Side-chain swaps in an antibody Fv against a Brachyspira lipoprotein

Target, a periplasmic or secreted lipoprotein from Brachyspira: MKATYIITLLKKDGWFQVAQKGSHKQFKHNTKKGRVTVPYHSNIDLSIAVIKSIEKQAKIKILNK

Starting Fv, with heavy (HC) and light (LC) chains each numbered sequentially: VH: QVQLVQSGAEVKKPGASVKVSCKASGYTSTRAVTNWMRQAPGQGLEWMGWINHSSGRPTYADKFQGRVTFTLDTSISTAYMELSRLRSDDTAVYYCAREPIRNIEEPDVKWGQGTLVTVSS VL: DVVMTQSPLSLPVTLGQPASISCRSSQSLLLNNDKSALHWYLQKPGQSPQLLIYLASKRAWGVPDRFSGSGSGTDFTLKISRVEAEDVGVYYCMQDLDDKTTFGQGTKLEIK

Here is the predicted structure of the unmutated complex.
Amino acid sequence: MKATYIITLLKKDGWFQVAQKGSHKQFKHNTKKGRVTVPYHSNIDLSIAVIKSIEKQAKIKILNK
Amino acid sequence: QVQLVQSGAEVKKPGASVKVSCKASGYTSTRAVTNWMRQAPGQGLEWMGWINHSSGRPTYADKFQGRVTFTLDTSISTAYMELSRLRSDDTAVYYCAREPIRNIEEPDVKWGQGTLVTVSS
Amino acid sequence: DVVMTQSPLSLPVTLGQPASISCRSSQSLLLNNDKSALHWYLQKPGQSPQLLIYLASKRAWGVPDRFSGSGSGTDFTLKISRVEAEDVGVYYCMQDLDDKTTFGQGTKLEIK
């Protein structure tokens, strides 16, 4: 699952980019606390571990089994 | 149940602008997106872009970048699409479609009834 | 740009017979091992579009089980096992893999 798709899900949930440090994009939300960090390499799939970390930070479901 | 009611049909001249409204009735929240589509007579659906209700940030299809603006008035649960510098090939039915963003897989998309915009000289 | 190509564009069908509509994407729509960002809509005459199938194969609430979707990656199929009069309209595939959405050209299903 590519970073571009994960970023789309975050944007749909109301997250927006506030910074980029190197290959990492950082997102904030108007009502959810904290930041979400996404390693951005448009041609490379994110690992399941990274995706689960993003799910926890953003409090959204991405991997549905 | 959420229903979307769009503004009435409009007739415009080339070079003008049009602003279509899309009002949600019933319970709504800011955890939603609104997509805008259009359909020229006898043609297929064409996506114009979307706006996120929580962030207020739009994404525009490349074809419409620079000519279209999406806005929200959350106090009256209304989304707007404004298209400028109209041409005759902008004649179409314009649709809004609202999707609440939830932690369940099945989407819950509601569509407005459509707004006919006719561009003629 | 992800291009969605439907076939056929016109589909006359006899009542009670099966129908099949193909959709092909210019890029893979895979989300994971068994889900693709591909959805099917029906626009009945004089109506707004309504969702039929999401994630390639899952029926939306209230959609009869004579509708089924299959396929993965780039090639997708919508099937109607027995066409009824209320199935008349234009069928669209749609992808939302990234933050930009594209529709297929549409397939007009008619009773002959």
């Amino acid at each position: 699952m590519k970073a571009t798709y994960i970023i789309t899900l975050l944007k749909k949930d109301g997250w927006f980019q506030v910074a980029q440090k190197g290959s990492h994009k950082q997102f904030k939300h108007n009502t959810k606390k904290g930041r979400v960090t996404v390693p951005y390499h448009s041609n490379i799939d994110l690992s399941i571990a990274v995706i689960k970390s993003i799910e926890k930070q953003a409090k959204i479901k991405i991997l549905n089994k | 149940q959420v229903q979307l009611v769009q503004s009435g049909a409009e007739v415009k001249k080339p070079g003008a602008s049009v602003k279509v409204s899309c009002k949600a009735s019933g319970y709504t929240s800011t955890r939603a997106v609104t997509n805008w589509m259009r359909q020229a007579p006898g043609q297929g659906l064409e996506w114009m872009g979307w706006i996120n209700h929580s962030s207020g940030r739009p994404t525009y299809a490349d074809k419409f970048q620079g000519r279209v603006t999406f806005t929200l008035d959350t106090s009256i649960s209304t989304a707007y699409m404004e298209l400028s510098r109209l041409r005759s090939d902008d004649t179409a039915v314009y649709y809004c479609a609202r999707e609440p963003i939830r932690n369940i897989e099945e989407p819950d998309v509601k569509w407005g009834q459509g707004t006919l915009v006719t561009v003629s000289s | 740009d992800v291009v969605m190509t439907q076939s056929p564009l016109s589909l006359p069908v006899t009542l009670g017979q099966p129908a099949s509509i193909s959709c092909r994407s210019s890029q893979s729509l895979l989300l994971n091992n068994d889900k693709s960002a591909l959805h099917w809509y029906l626009q009945k005459p004089g109506q707004s579009p309504q969702l039929l199938i999401y994630l390639a194969s899952k029926r939306a609430w209230g959609v009869p089980d004579r509708f089924s979707g299959s396929g993965s990656g780039t090639d997708f199929t919508l099937k109607i096992s027995r066409v009824e009069a209320e199935d008349v309209g234009v069928y669209y595939c749609m992808q939302d893999l990234d933050d930009k959405t594209t529709f297929g050209q549409g397939t007009k299903l008619e009773i002959k």

All structures here were computed, and all binding effects were predicted from them rather than measured.

1. I'd call HC N103R a predicted loser for binding the target. The original asparagine, in CDR-H3, rested against target K61, and with arginine the complex could not be modelled reliably. Bringing a positive charge up to a lysine may have caused repulsion. The starting Fv remained the current lead.

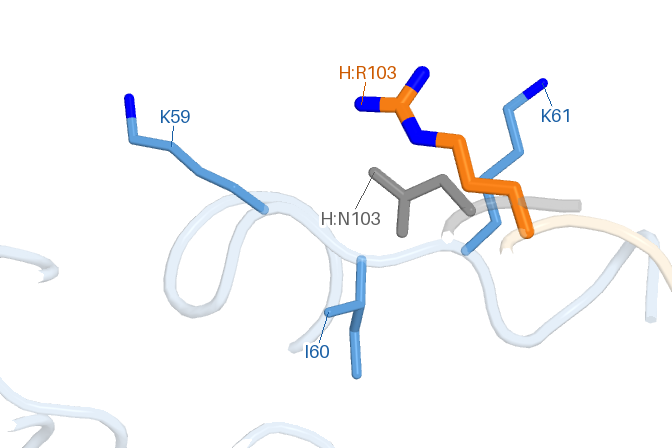
HC N103R is shown near target K59, I60 and K61, with the old side chain gray, the new one orange and target residues blue. Throughout, dashed lines are the polar contacts of just the one model drawn; the discussion ignores those that don't recur across predictions.

2. The HC S55N/R57T variant probably bound less strongly, according to the prediction. In CDR-H2, HC S55 had grazed target G14, F16 and N30, while HC R57 lay against F16 on a target strand. The new arrangement was uncertain. Threonine may be too short to cover the ring as arginine did, but neither swap was tested alone.

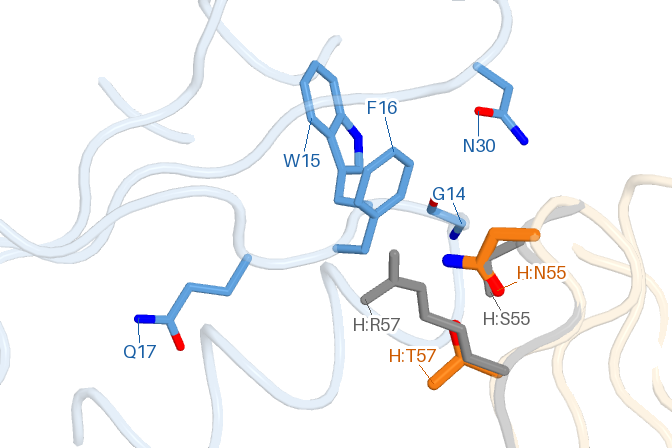
HC S55N/R57T is laid onto the earlier design's pose near target G14, F16 and N30.

3. With HC R57F/LC D98E in place, the Fv was predicted to bind more loosely. HC R57 had met target F16, and LC D98, in CDR-L3, had only brushed target T8. Pairing two phenylalanines is chemically reasonable, yet no dependable binding geometry emerged. Both designs lacking this arginine fell behind, which hinted at its value, although each carried a second swap.

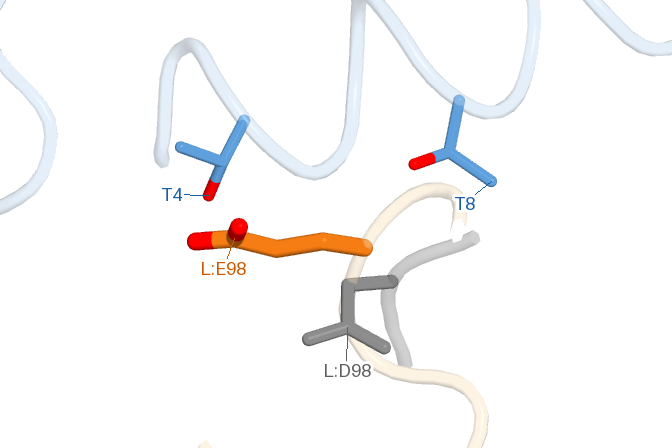
LC D98E is shown beside target T4 and T8.

4. I'd count HC W50T/I101R as a loss for predicted binding. HC W50 in CDR-H2 had covered K11 and K12 of the target helix, and HC I101 in CDR-H3 had pressed against target K12 and D13. The variant's placement was unclear. Lysine has a long hydrocarbon stem, so removing the nonpolar surfaces around target K12 was a plausible cost.

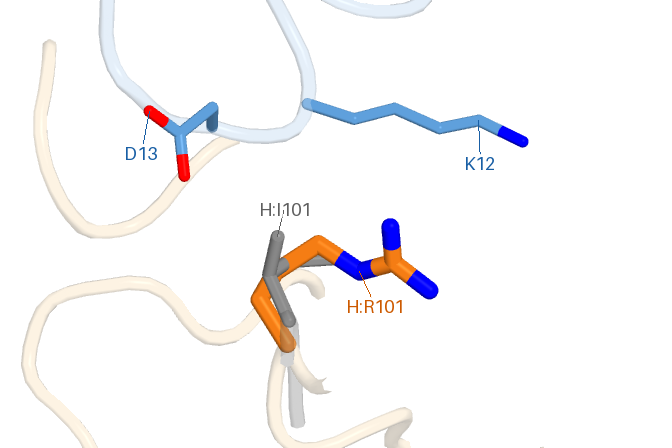
HC I101R is laid onto the earlier design's pose beside target K12 and D13.

5. The HC I101R/LC N32E variant was predicted to bind about as strongly as the current lead. HC R101 only skimmed target K12, where isoleucine had packed, while LC E32 in CDR-L1 turned a faint contact with target M1 into a closer one. Elsewhere, HC E99 gained a salt bridge to target K12, and HC N103 lost its packing against target K61. These changes may have cancelled, and the swaps were not kept. The result cast suspicion on HC W50T in design 4, unless LC N32E was masking a cost of the arginine.

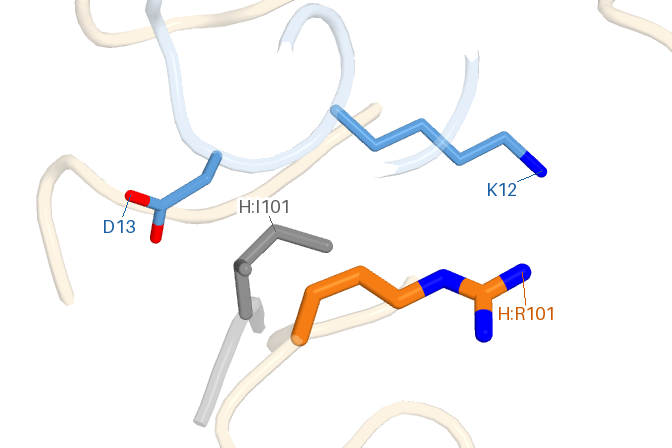
HC I101R is shown with target K12 and D13.

6. Once LC L31E was introduced, the modelled hold on the target loosened. This CDR-L1 leucine had leaned on the ring of target Y5, and the glutamate variant gave no trustworthy complex. A carboxylate is costly to remove from water and probably made a poor partner for that aromatic surface.

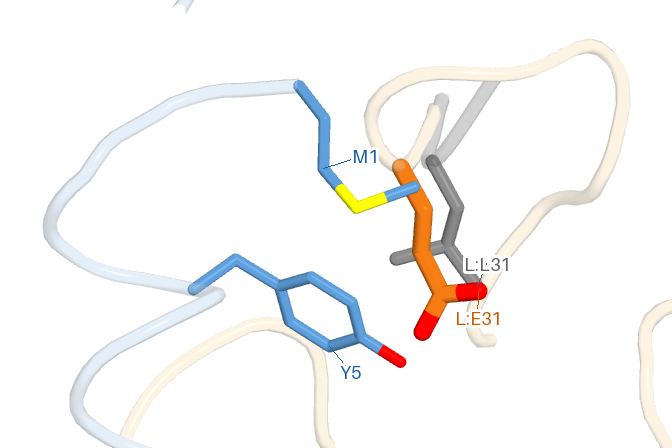
LC L31E is laid onto the earlier design's pose near target M1 and Y5.

7. I'd call HC S54L/E105D a loser for computed binding. HC S54 in CDR-H2 had formed a backbone hydrogen bond with target N30, whereas HC E105 in CDR-H3 had no consistent partner. The new contacts could not be established. Leucine may have crowded the closely approaching CDR-H2 loop, but the paired swaps left the cause open.

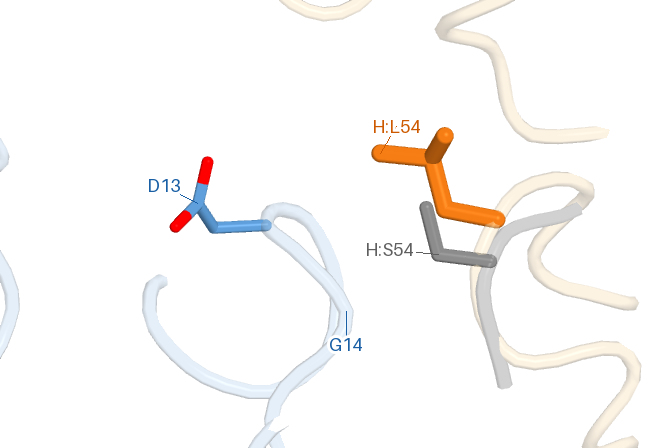
HC S54L is shown beside target D13 and G14.

8. The HC N52S variant probably bound more strongly, by the prediction, and became the current lead. The CDR-H2 asparagine had hydrogen-bonded to the backbone of target K11 and K12, while serine made only glancing contact with target K11, K12 and G14. The salt bridge from LC D96 to target K12 also disappeared. These contacts did not explain the gain, though a smaller residue may have fitted more comfortably at the end of the helix.

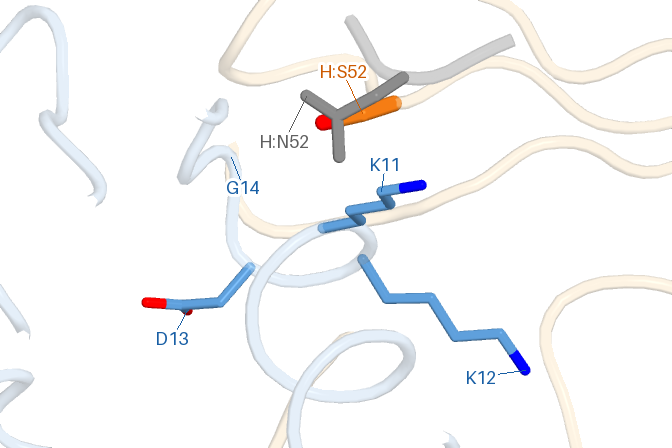
HC N52S is shown with target K11, K12, D13 and G14.

9. With HC R31E/S54R added to the current lead, the Fv was expected to bind far more loosely. HC R31 in CDR-H1 had formed a salt bridge with target D13, despite lying near the positive target K32. HC S54 had lightly touched target D13, G14, H29 and N30. No reliable structure resulted. Glutamate could have repelled target D13, and arginine could have been too large for the serine's space.

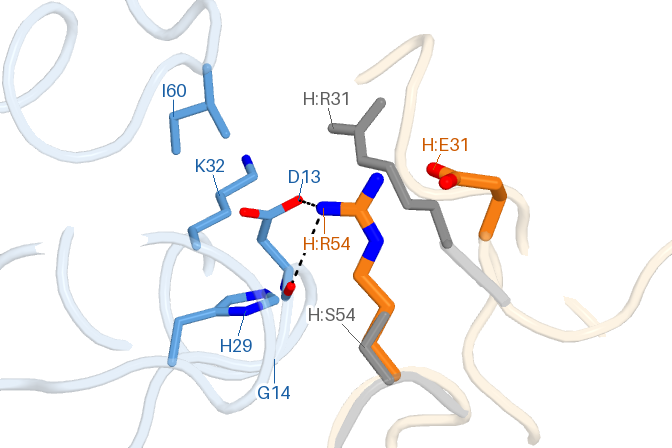
HC R31E/S54R is shown near target D13, G14, H29, K32 and I60.

10. I'd call HC V33Q/LC D96W a heavy loser for predicted binding. HC V33 in CDR-H1 had nestled against target K12, and LC D96 in CDR-L3 had just reached target Y5 and K12. The variant could not be placed with confidence. Enlarging both neighbours of that lysine, while making the valine position polar, may have spoiled the fit around it.

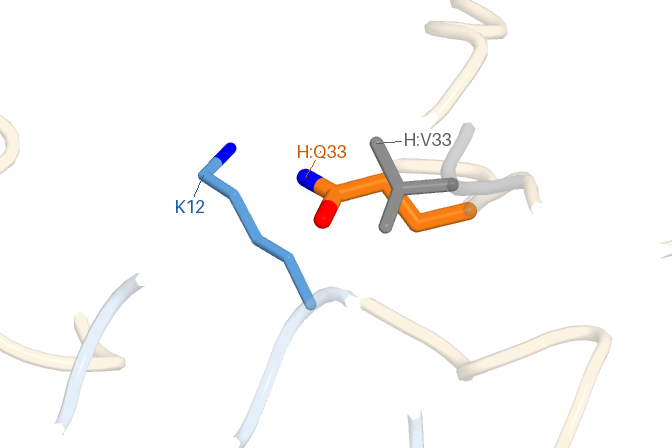
HC V33Q is shown beside target K12.

11. The LC D96Y/D98T variant was predicted to bind more strongly, and both swaps joined HC N52S in the current lead. LC Y96 settled against target Y5, which aspartate had scarcely touched. LC T98 stayed peripheral, brushing target T4 as well as T8. Between them, LC L97 gained packing against target Y5 and a backbone hydrogen bond with target T8, while HC E99 formed a salt bridge to target K12. Aromatic packing was an appealing explanation, but removing negative charge from CDR-L3 could also have helped.

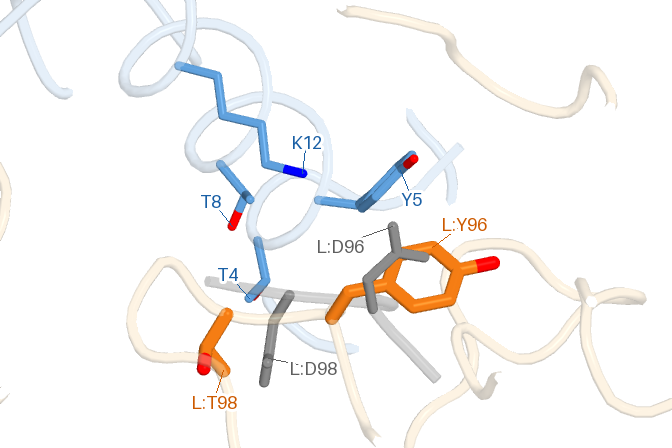
LC D96Y/D98T is shown with target T4, Y5, T8 and K12.

12. Once HC E105G was made, the Fv bound more loosely in the prediction. The glutamate had only grazed N64 in the target's terminal loop, and glycine kept no steady contact. So slight a contact hardly explained the loss. Glycine's extra flexibility may have made CDR-H3 harder to hold in shape.

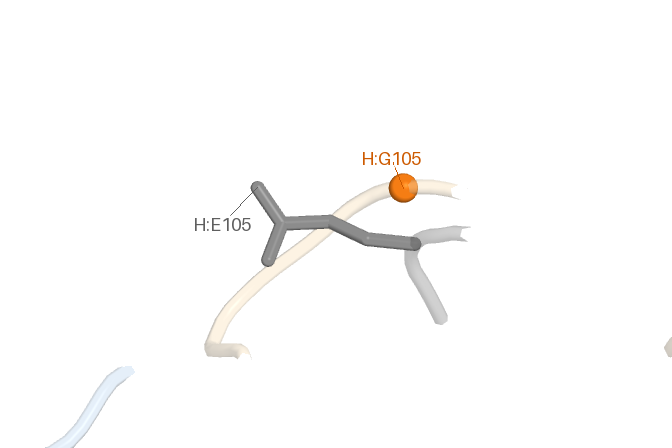
HC E105G is shown with the old binder laid onto the new pose and no target residue close enough to draw.

13. I'd rate HC S52L/LC L31E a large loss for predicted binding. In the current lead, HC S52 hydrogen-bonded to the backbone of target K12, while LC L31 lay against target Y5 and shared a backbone hydrogen bond with target K2. The variant had no well-defined bound position. LC L31E had already hurt on its own, and leucine at HC 52 may have added crowding while removing a useful hydroxyl.

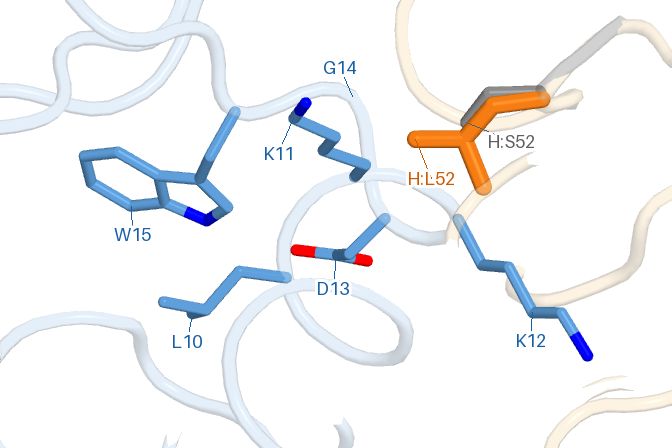
HC S52L is laid onto the earlier design's pose beside target residues L10 through W15.

14. The LC T98S variant probably bound less strongly, as modelled. Threonine and serine both made only light contact with target T4 and T8, so the contacts offered no explanation. Threonine's extra methyl group may have helped shape CDR-L3, and it stayed in the current lead.

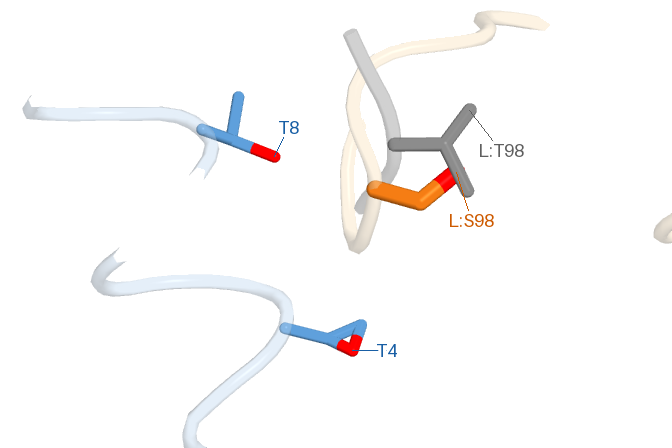
LC T98S is shown beside target T4 and T8.

15. With HC I104P in place, predicted binding was looser, and the swap was dropped. Isoleucine had skimmed target M1 and N64, whereas proline skimmed target Y5, L9 and K61. The change of neighbours suggested that proline's constrained backbone had repositioned CDR-H3 without providing any firm packing.

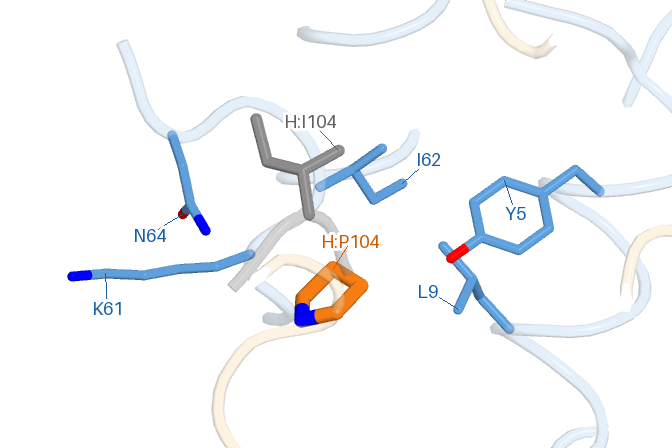
HC I104P is shown near target Y5, L9, K61 and N64, with the old binder laid onto the new pose.

16. I'd call LC L31F/L97F a predicted winner for binding the target, and it became the current lead. LC F31 kept the leucine's contacts with target Y5 and K2 and added packing against target M1. LC F97 kept the contacts with target T4, Y5 and T8 and extended to target K2. Elsewhere, HC S54 gained a hydrogen bond to target H29, and target N64 gained packing from HC I104 and a hydrogen bond from HC E105. The broader rings probably covered the start of the target helix more fully, although neither swap could be credited alone.

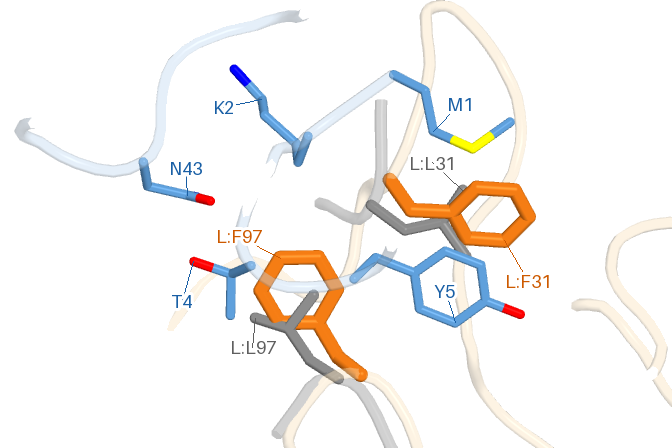
LC L31F/L97F is shown with target M1, K2, T4, Y5 and N43.

Design 16 was the best overall. It carried HC N52S and LC L31F/D96Y/L97F/D98T and was predicted to bind far better than the starting Fv.

Final sequences: VH: QVQLVQSGAEVKKPGASVKVSCKASGYTSTRAVTNWMRQAPGQGLEWMGWISHSSGRPTYADKFQGRVTFTLDTSISTAYMELSRLRSDDTAVYYCAREPIRNIEEPDVKWGQGTLVTVSS VL: DVVMTQSPLSLPVTLGQPASISCRSSQSLLFNNDKSALHWYLQKPGQSPQLLIYLASKRAWGVPDRFSGSGSGTDFTLKISRVEAEDVGVYYCMQYFTDKTTFGQGTKLEIK

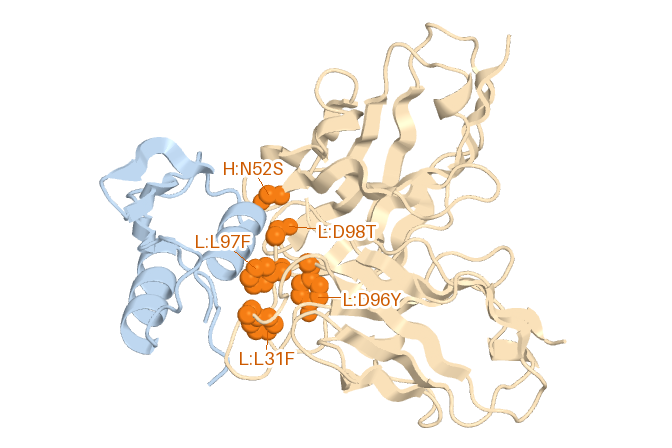
The whole final complex is shown with the target pale blue, the binder pale orange and the side chains that differ from the start as orange spheres.

The predictions favored aromatic side chains at LC 31, 96 and 97, gathered around target Y5 and the nearby N-terminus, although each arrived in a paired swap. Further along the helix, target K11 and K12 were best served by nonpolar packing combined with acidic partners. HC V33, W50 and I101 supplied the packing, while HC E99 paired with target K12 and LC D99 with target K11.

Where that helix ends, the best design used small, polar serines at HC 52, 54 and 55, with HC R57 against target F16. HC R31 finished against target I60, no longer in its earlier salt bridge. In CDR-H3, HC N103 hydrogen-bonded to target Y5 and the backbone of target I62, and HC I104 and E105 held target N64.

Single swaps argued against glutamate at LC 31, serine in place of threonine at LC 98, arginine at HC 103, proline at HC 104 and glycine at HC 105. With less certainty, the paired predictions also discouraged bulky residues at HC 52 or 54, charge reversal at HC 31, replacement of HC R57, and polar substitutes for HC V33 or W50.